Interviewer: What chemical problem does this site pose?

Designer: The target, a DUF4258 domain-containing protein from Thiothrix, mixes greasy and charged surfaces. A helix presents Ala8 and Ile9 among the polar Gln5 and Asp12, while nearby strands carry Trp61, Lys55, Asp81 and Glu82. A binder has to cover nonpolar surface without leaving polar groups stranded. All structures here are modeled, so every effect on binding is a prediction too.

Interviewer: The target sequence is: MTPHQAKAILNDLASDGQRVFFTRHAEQRMVEREITRMQVLRCLQVGSFEEEPAKDARGNWAMRLRMFTAGEYIRVALAIDEDQHGNLAVIITVI

The starting nanobody, numbered sequentially along its chain, is: QVQLVESGGGLVQPRGSLRLSCAASGFTFSRYVMSWYRQAPGKEREMVSTIGLSGNSTNYSDSVKGRFTISRDNAKNTVYLHMNSLKPEDTAVYYCNAFYLNRNPWGQGTQVTVSS

A model of the two together, with the target as the first chain:
Amino acid sequence: MTPHQAKAILNDLASDGQRVFFTRHAEQRMVEREITRMQVLRCLQVGSFEEEPAKDARGNWAMRLRMFTAGEYIRVALAIDEDQHGNLAVIITVI
Amino acid sequence: QVQLVESGGGLVQPRGSLRLSCAASGFTFSRYVMSWYRQAPGKEREMVSTIGLSGNSTNYSDSVKGRFTISRDNAKNTVYLHMNSLKPEDTAVYYCNAFYLNRNPWGQGTQVTVSS
Repeated sequence: MTPHQAKAILNDLASDGQRVFFTRHAEQRMVEREITRMQVLRCLQVGSFEEEPAKDARGNWAMRLRMFTAGEYIRVALAIDEDQHGNLAVIITVI
Repeated sequence: QVQLVESGGGLVQPRGSLRLSCAASGFTFSRYVMSWYRQAPGKEREMVSTIGLSGNSTNYSDSVKGRFTISRDNAKNTVYLHMNSLKPEDTAVYYCNAFYLNRNPWGQGTQVTVSS
């Protein structure tokens, strides 16, 4: 998976919030950092890669994006996986 | 059997236009990110354009931005590259590429030659 392929996938998934799933850990981190779901979705669309797409130990494409907002960077770690309906994004943590 | 077949290449004058097509079969087309790549003689293959699953997300290399338009028709399992304002530098073999998780099939390519 190239960065261009990943951005194309993430833009499509982020515009349909039904295909972006947040782990319990990610949701806890978002509360701690006061980061909204909309900020995470925006980061998927316009963020820069801090870690480019690579396969993790489970064979999923893992990556990390960052976005400068409100005077600081937010960072989103995610994997692209699939279910019976196609691609989905799993938000692993927000930093 | 997975297949990608490019067509629409040919010889064209500078500032001319051309439309490439890539017909896909043997897989669920709407799940795949589609891309056009090109390779000129003696050069590395380079990305030209990429389009997301629904056709709403597009990306272009700086060298073609504003001149080329990628589109897809998921009902026809086809991706297109509309090339306008063609230059000699656009002379290359153009390849269709599809990507979905661990699947990354390529077409055989179609030649585009831009000469005065």

What happens when the binder's Val33 goes to Asn?

Designer: Val33, in CDR1, rests against the target's Gln5, Ala8 and Ile9. The candidate ranks worse than the starting design, our incumbent. The model cannot place it reliably, but a polar amide probably suits that largely nonpolar patch poorly.

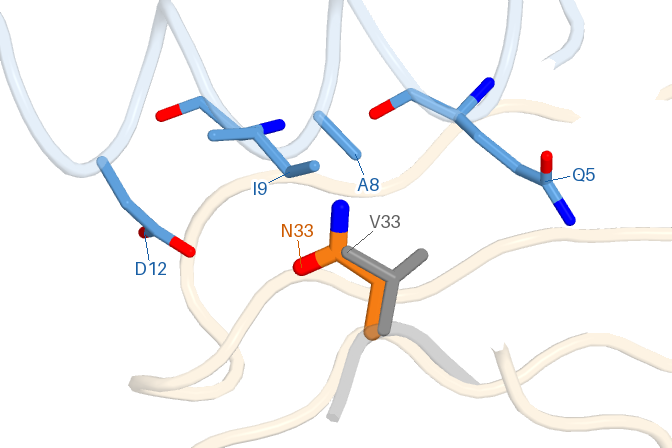
Val33 to Asn, overlaid on the earlier pose near Gln5, Ala8, Ile9 and Asp12, with the old side chain gray, the new one orange and target residues blue. These views use one predicted model apiece and draw its polar contacts as dashes; a bond that most other predictions lack is treated as absent in the text.

Interviewer: And Phe99 to Trp together with Tyr100 to Trp?

Designer: Both are in CDR3. Phe99 packs against the target's Met1, Gln5 and Trp61, while Tyr100 hydrogen-bonds to its Glu82 and touches Asn87. The pair comes out behind in the prediction, with no dependable pose. Two larger rings may crowd the interface, though neither can be blamed individually.

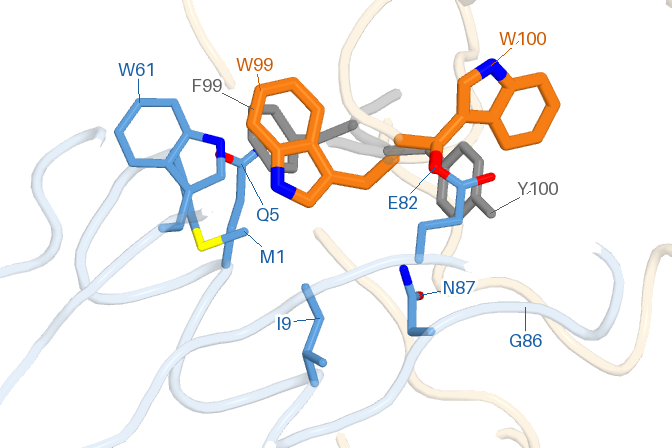
Phe99 to Trp and Tyr100 to Trp, with target Met1, Gln5, Trp61, Glu82 and Asn87.

Interviewer: What about Val33 to Ile?

Designer: This adds one carbon to the side chain facing the target's Gln5, Ala8 and Ile9. Predicted affinity is lower, and the docking is uncertain. Taken with Asn, it suggests that both size and nonpolar character matter here.

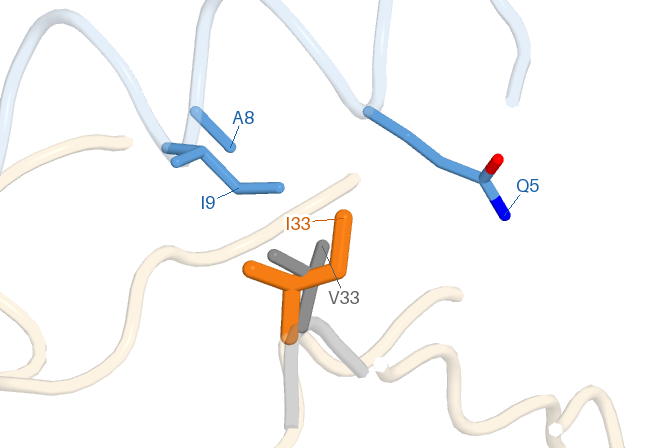
Val33 to Ile, with target Gln5, Ala8 and Ile9.

Interviewer: Phe99 to Leu?

Designer: That replaces the ring lying against the target's Met1, Gln5 and Trp61. It is a poorer predicted binder, without a trustworthy placement. Leucine is still hydrophobic, but may lack the broad face needed to span those residues.

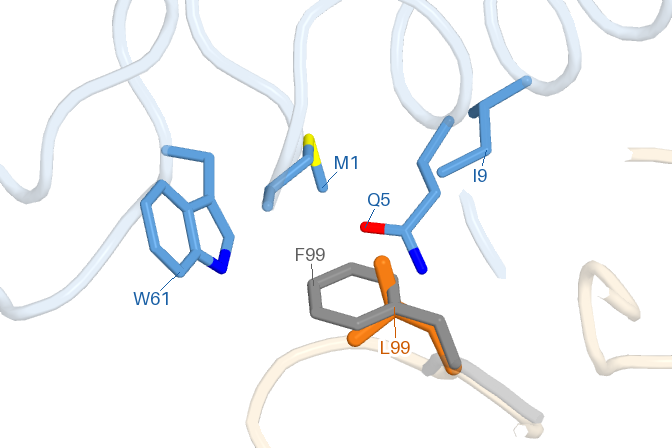
Phe99 to Leu, with target Met1, Gln5, Ile9 and Trp61.

Interviewer: How does Ser57 to Arg fare?

Designer: Ser57, in CDR2, only grazes the target's Lys7, Ala8, Asn11 and Asp12. By the model, the candidate is less likely to bind. No clear pose emerges, so I can only suggest that arginine is too bulky or is repelled by that lysine.

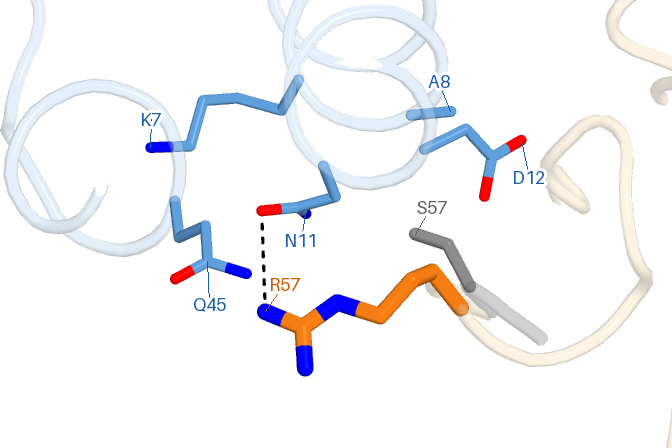
Ser57 to Arg, with target Lys7, Ala8, Asn11 and Asp12.

Interviewer: And Phe99 to Ile?

Designer: The contacts at stake are again the target's Met1, Gln5 and Trp61. This ranks worse, and its position on the target is unresolved. As with leucine, a branched aliphatic chain seems a poor substitute for a flat ring.

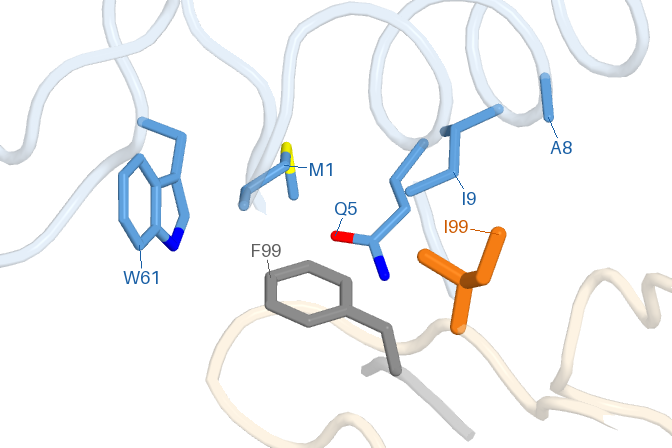
Phe99 to Ile, with target Met1, Gln5, Ala8, Ile9 and Trp61.

Interviewer: What does Asn102 to Trp do?

Designer: Asn102, in CDR3, hydrogen-bonds to the target's Lys55. The mutation lowers predicted affinity and leaves no convincing complex. Tryptophan lacks the side-chain oxygen that can accept a bond from lysine, and its bulk may also interfere.

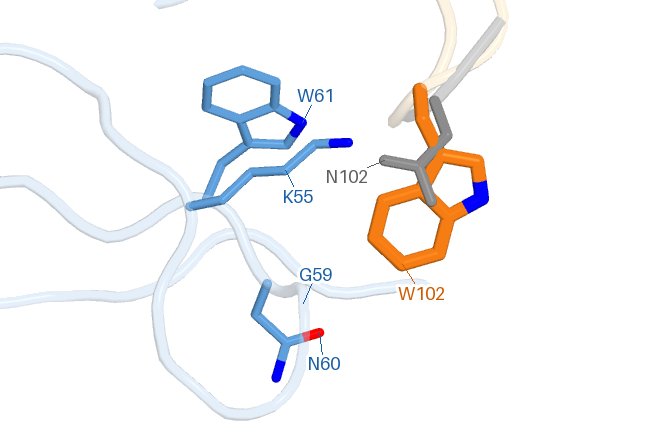
Asn102 to Trp, with target Lys55, Gly59, Asn60 and Trp61.

Interviewer: Leu101 to Arg?

Designer: Leu101, also in CDR3, lies against the target's Glu82, and its backbone hydrogen-bonds to Trp61. The candidate comes out far ahead in the prediction and becomes the incumbent. Arg101 keeps those contacts, forms a salt bridge with Glu82, packs on Asp81, and hydrogen-bonds to Asn60 and the backbone of Ile80. The likely reason is that a long, positive side chain with several donors satisfies acidic and polar groups that leucine could only cover.

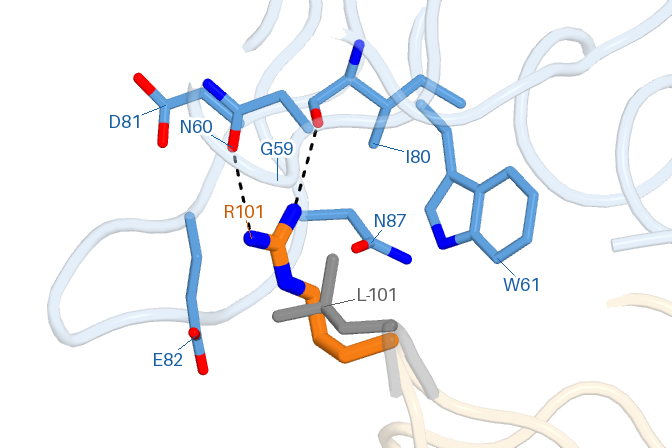
Leu101 to Arg, with target Asn60, Trp61, Ile80, Asp81 and Glu82.

Interviewer: What about Ser54 to Lys?

Designer: Ser54, in CDR2, hydrogen-bonds to the target's Asp12. Predicted affinity is about the same, so the Arg101 incumbent stays. Lysine merely brushes the target's Asp12, Ser15 and Asp16. Perhaps loose attraction to those acids offsets the lost bond.

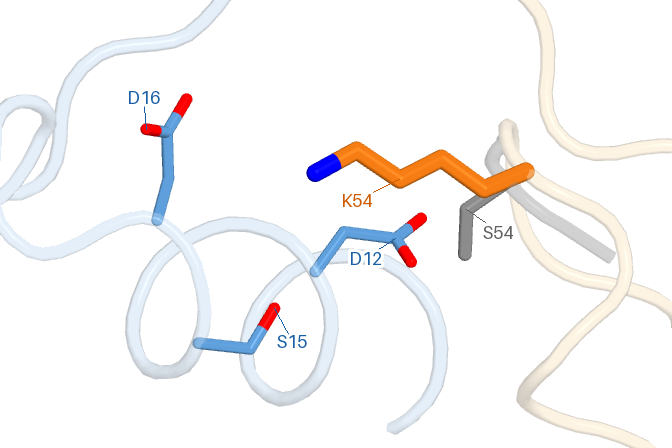
Ser54 to Lys, with target Asp12, Ser15 and Asp16.

Interviewer: And its neighbor, Leu53 to Phe?

Designer: Leu53 touches the target's Asp12 and hydrogen-bonds to it through the backbone. The candidate is a better predicted binder, and Phe53 is carried forward. The ring keeps those contacts and reaches the target's Ile9, Leu13 and Asn87, so wider nonpolar coverage probably helps. Other contacts shift too: the binder's Arg101 gains a salt bridge with Asp81, and Arg31 and Ser54 gain backbone bonds, while Val33 and Phe99 lose some helix packing.

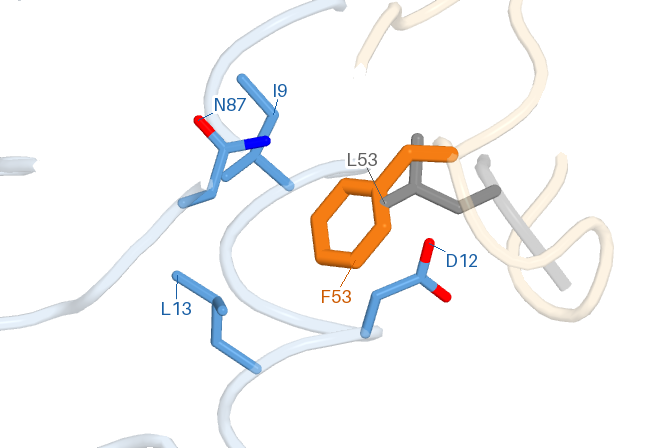
Leu53 to Phe, with target Ile9, Asp12, Leu13 and Asn87.

Interviewer: Suppose Arg31 goes to Ile and Arg101 to Tyr.

Designer: Arg31, in CDR1, touches the target's Gly86 and hydrogen-bonds with Gln84 and Asn87. Arg101 holds the network around the target's Asp81 and Glu82. This candidate ranks far worse. Ile31 retains only the Gly86 contact. Tyr101 still bonds to Asn60, Trp61 and Asp81, but both salt bridges and the Ile80 bond disappear. Losing charge beside the acids is a plausible cause, though the two mutations cannot be separated.

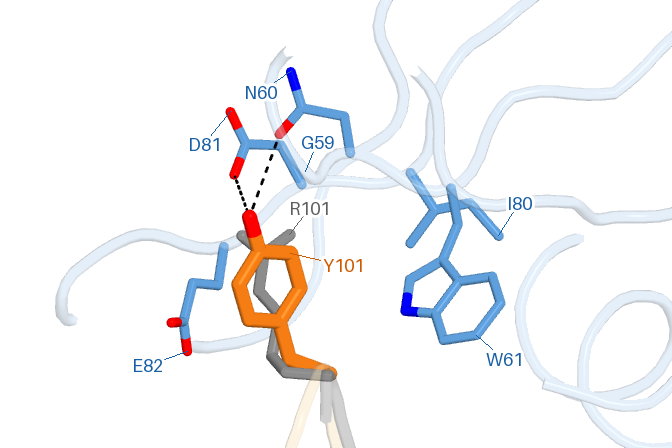
Arg101 to Tyr, with target Asn60, Trp61, Ile80, Asp81 and Glu82.

Interviewer: What about Phe53 to Met with Asn104 to Ser?

Designer: Phe53 covers the target's Ile9, Asp12, Leu13 and Asn87, while Asn104, in CDR3, hardly reaches Gln5. Predicted affinity is higher, and both mutations enter the incumbent. Met53 keeps the Ile9 and Leu13 packing and the backbone bond to Asp12, while Ser104 has no lasting contact. Arg101 gains a bond to the target's Gly59 backbone but loses its Asp81 salt bridge, and Arg31 loses its Asn87 bond. Flexible methionine may fit the helix more comfortably, but neither mutation can take the credit alone.

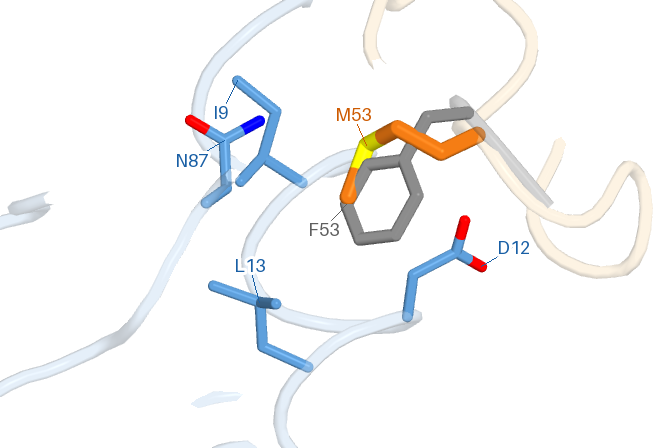
Phe53 to Met, with target Ile9, Asp12, Leu13 and Asn87.

Interviewer: Arg103 to Asn?

Designer: This CDR3 residue has no persistent contact with the target. The candidate ranks about level, and the incumbent keeps Arg103. Asparagine makes no steady contact either, which probably explains the indifference.

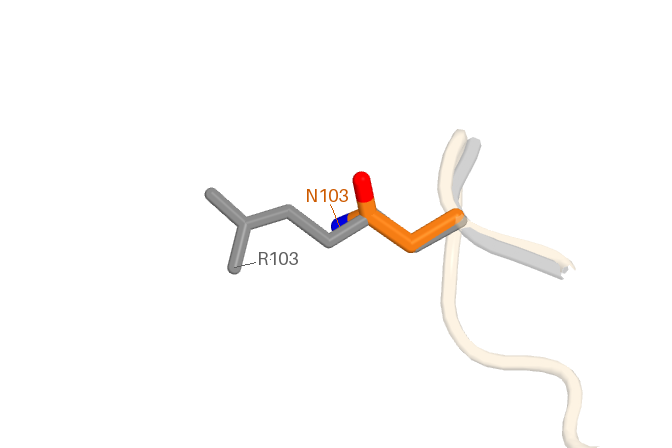
Arg103 to Asn, with no target residue close enough to be drawn.

Interviewer: How about Gly52 to Val plus Tyr100 to Phe?

Designer: Gly52, in CDR2, sits lightly against the target's Ala8 and Asp12. Tyr100 bonds to the target's Glu82 and packs on Gly86 and Asn87. The model finds this pair far less likely to bind and settles on no reliable pose. Valine may crowd the helix, and phenylalanine lacks the bonding hydroxyl. Either or both could be responsible.

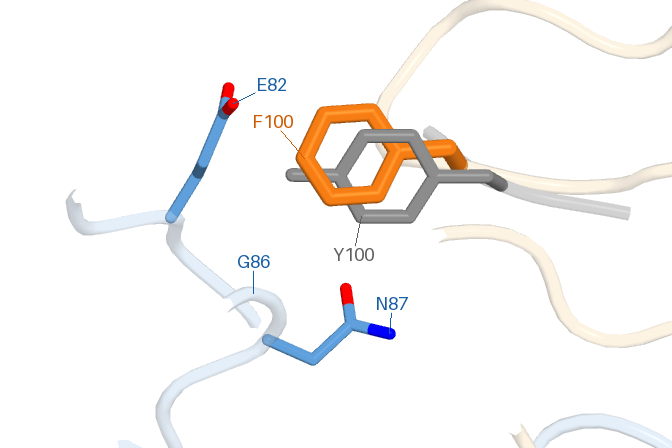
Tyr100 to Phe, with target Glu82, Gly86 and Asn87.

Interviewer: And Tyr100 to Asn by itself?

Designer: That puts a small amide where tyrosine meets the target's Glu82, Gly86 and Asn87. It is a much poorer predicted binder. Asn100 still bonds to Glu82, but the packing is gone, and the binder's Arg101 loses hold of Ile80 and Asp81. New contacts from Arg31 and Met53 apparently do not compensate. The hydrogen bond alone seems insufficient.

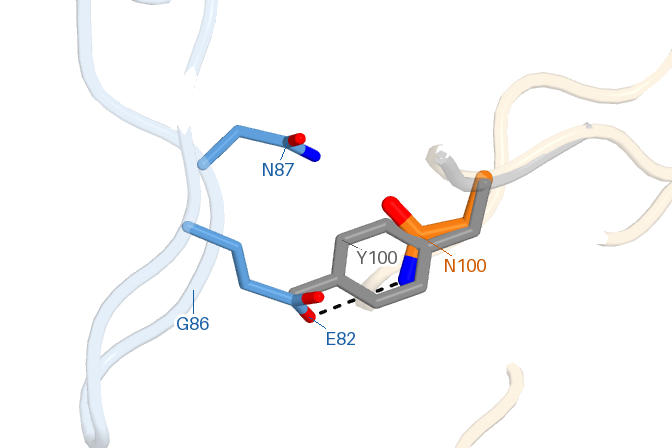
Tyr100 to Asn, with target Glu82, Gly86 and Asn87.

Interviewer: Tyr100 to Gly?

Designer: This removes the whole side chain facing the target's Glu82, Gly86 and Asn87. Predicted affinity is far lower, and no binding mode stands out. Glycine can supply neither the ring packing nor the side-chain bond, and may loosen the loop.

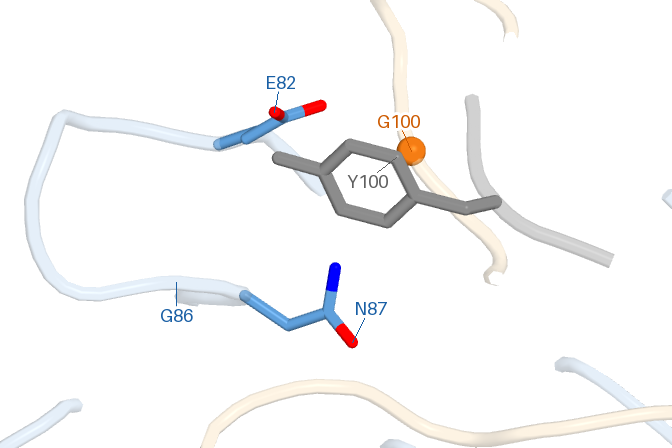
Tyr100 to Gly, with target Glu82, Gly86 and Asn87.

Interviewer: What happens with Ser54 to Pro?

Designer: In the incumbent, Ser54 bonds to the target's Asp12 through both side chain and backbone. The candidate comes out far behind in the prediction. Proline only leans on Asp12. The binder's Met53 loses the target's Ile9 and Leu13, and its Asn59 loses a bond to His4, although Ser57 picks up Asp12. Since lysine is tolerated, the likely trouble is proline's rigid backbone and missing amide hydrogen, more than the lost hydroxyl.

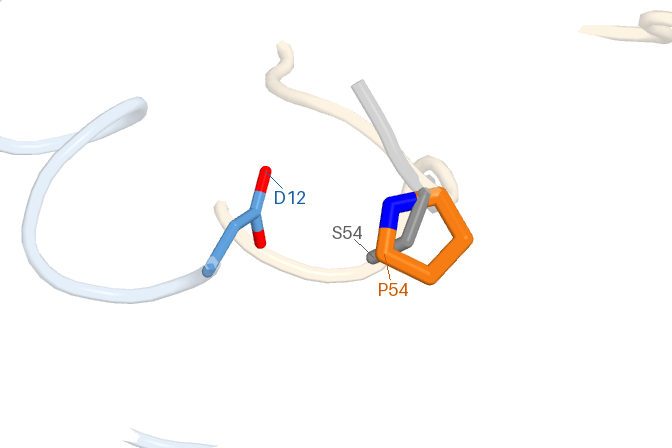
Ser54 to Pro, with target Asp12.

Interviewer: And Tyr100 to His?

Designer: A smaller ring replaces the one spanning the target's Glu82, Gly86 and Asn87. It ranks worse, though by less than Asn or Gly. His100 bonds to and packs on Glu82 but misses Gly86 and Asn87. The binder's Arg31 gains a salt bridge with Glu82, while Arg101 loses its Asp81 packing. Histidine seems to replace only part of what tyrosine offers.

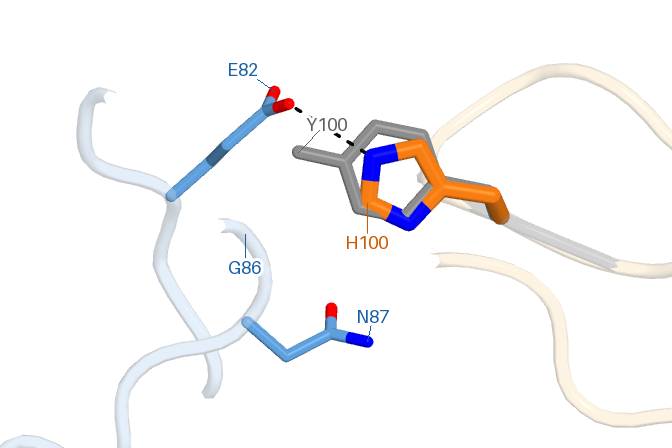
Tyr100 to His, with target Glu82, Gly86 and Asn87.

Interviewer: Phe99 to Asn?

Designer: Phe99 still rests on the target's Met1, Gln5 and Trp61. The candidate is much less likely to bind, by the model, and has no credible placement. Asparagine gives up both the flat ring and the hydrophobic surface that this spot appears to need.

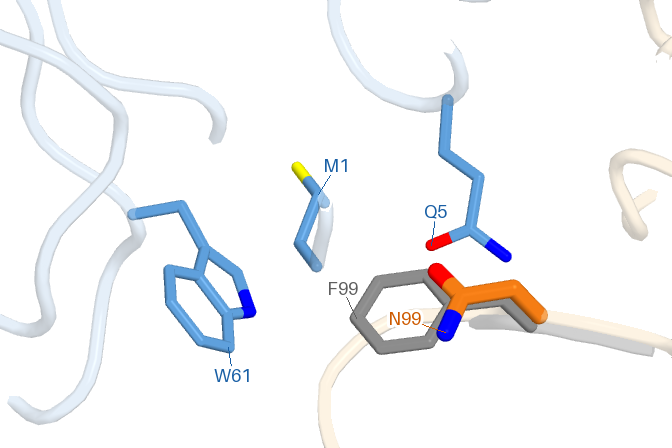
Phe99 to Asn, with target Met1, Gln5 and Trp61.

Interviewer: Which design is best overall?

Designer: The one carrying Leu53 to Met, Leu101 to Arg and Asn104 to Ser. It ranks far better than the start, and its predicted interface is confident.

Its sequence is: QVQLVESGGGLVQPRGSLRLSCAASGFTFSRYVMSWYRQAPGKEREMVSTIGMSGNSTNYSDSVKGRFTISRDNAKNTVYLHMNSLKPEDTAVYYCNAFYRNRSPWGQGTQVTVSS

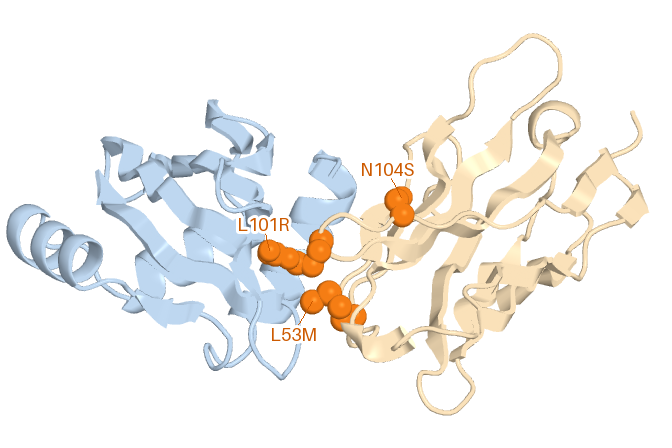
The final complex, with the target pale blue, the binder pale orange and side chains that differ from the start as orange spheres.

Interviewer: So what does this target want from a binder?

Designer: In CDR3, the predictions favor arginine at 101, reaching the target's Glu82 and nearby backbone groups. They favor phenylalanine at 99 against the target's Met1, Gln5 and Trp61, tyrosine at 100 for both bonding and packing, and asparagine over tryptophan at 102.

Along the target helix, they favor a compact valine at binder position 33, a hydrophobic side chain at 53 that reaches Ile9 and Leu13, and a backbone at 54 able to bond with Asp12. The binder's Arg31, Met47, Asn59 and Asn97 add contacts whose individual worth is untested.

The predictions argue against smaller replacements at 99 or 100, Asn or Ile at 33, proline at 54 and arginine at 57. Positive charge appears to pay where it forms a close network with the target's acidic strand, while merely placing it near an acid brings no predicted gain.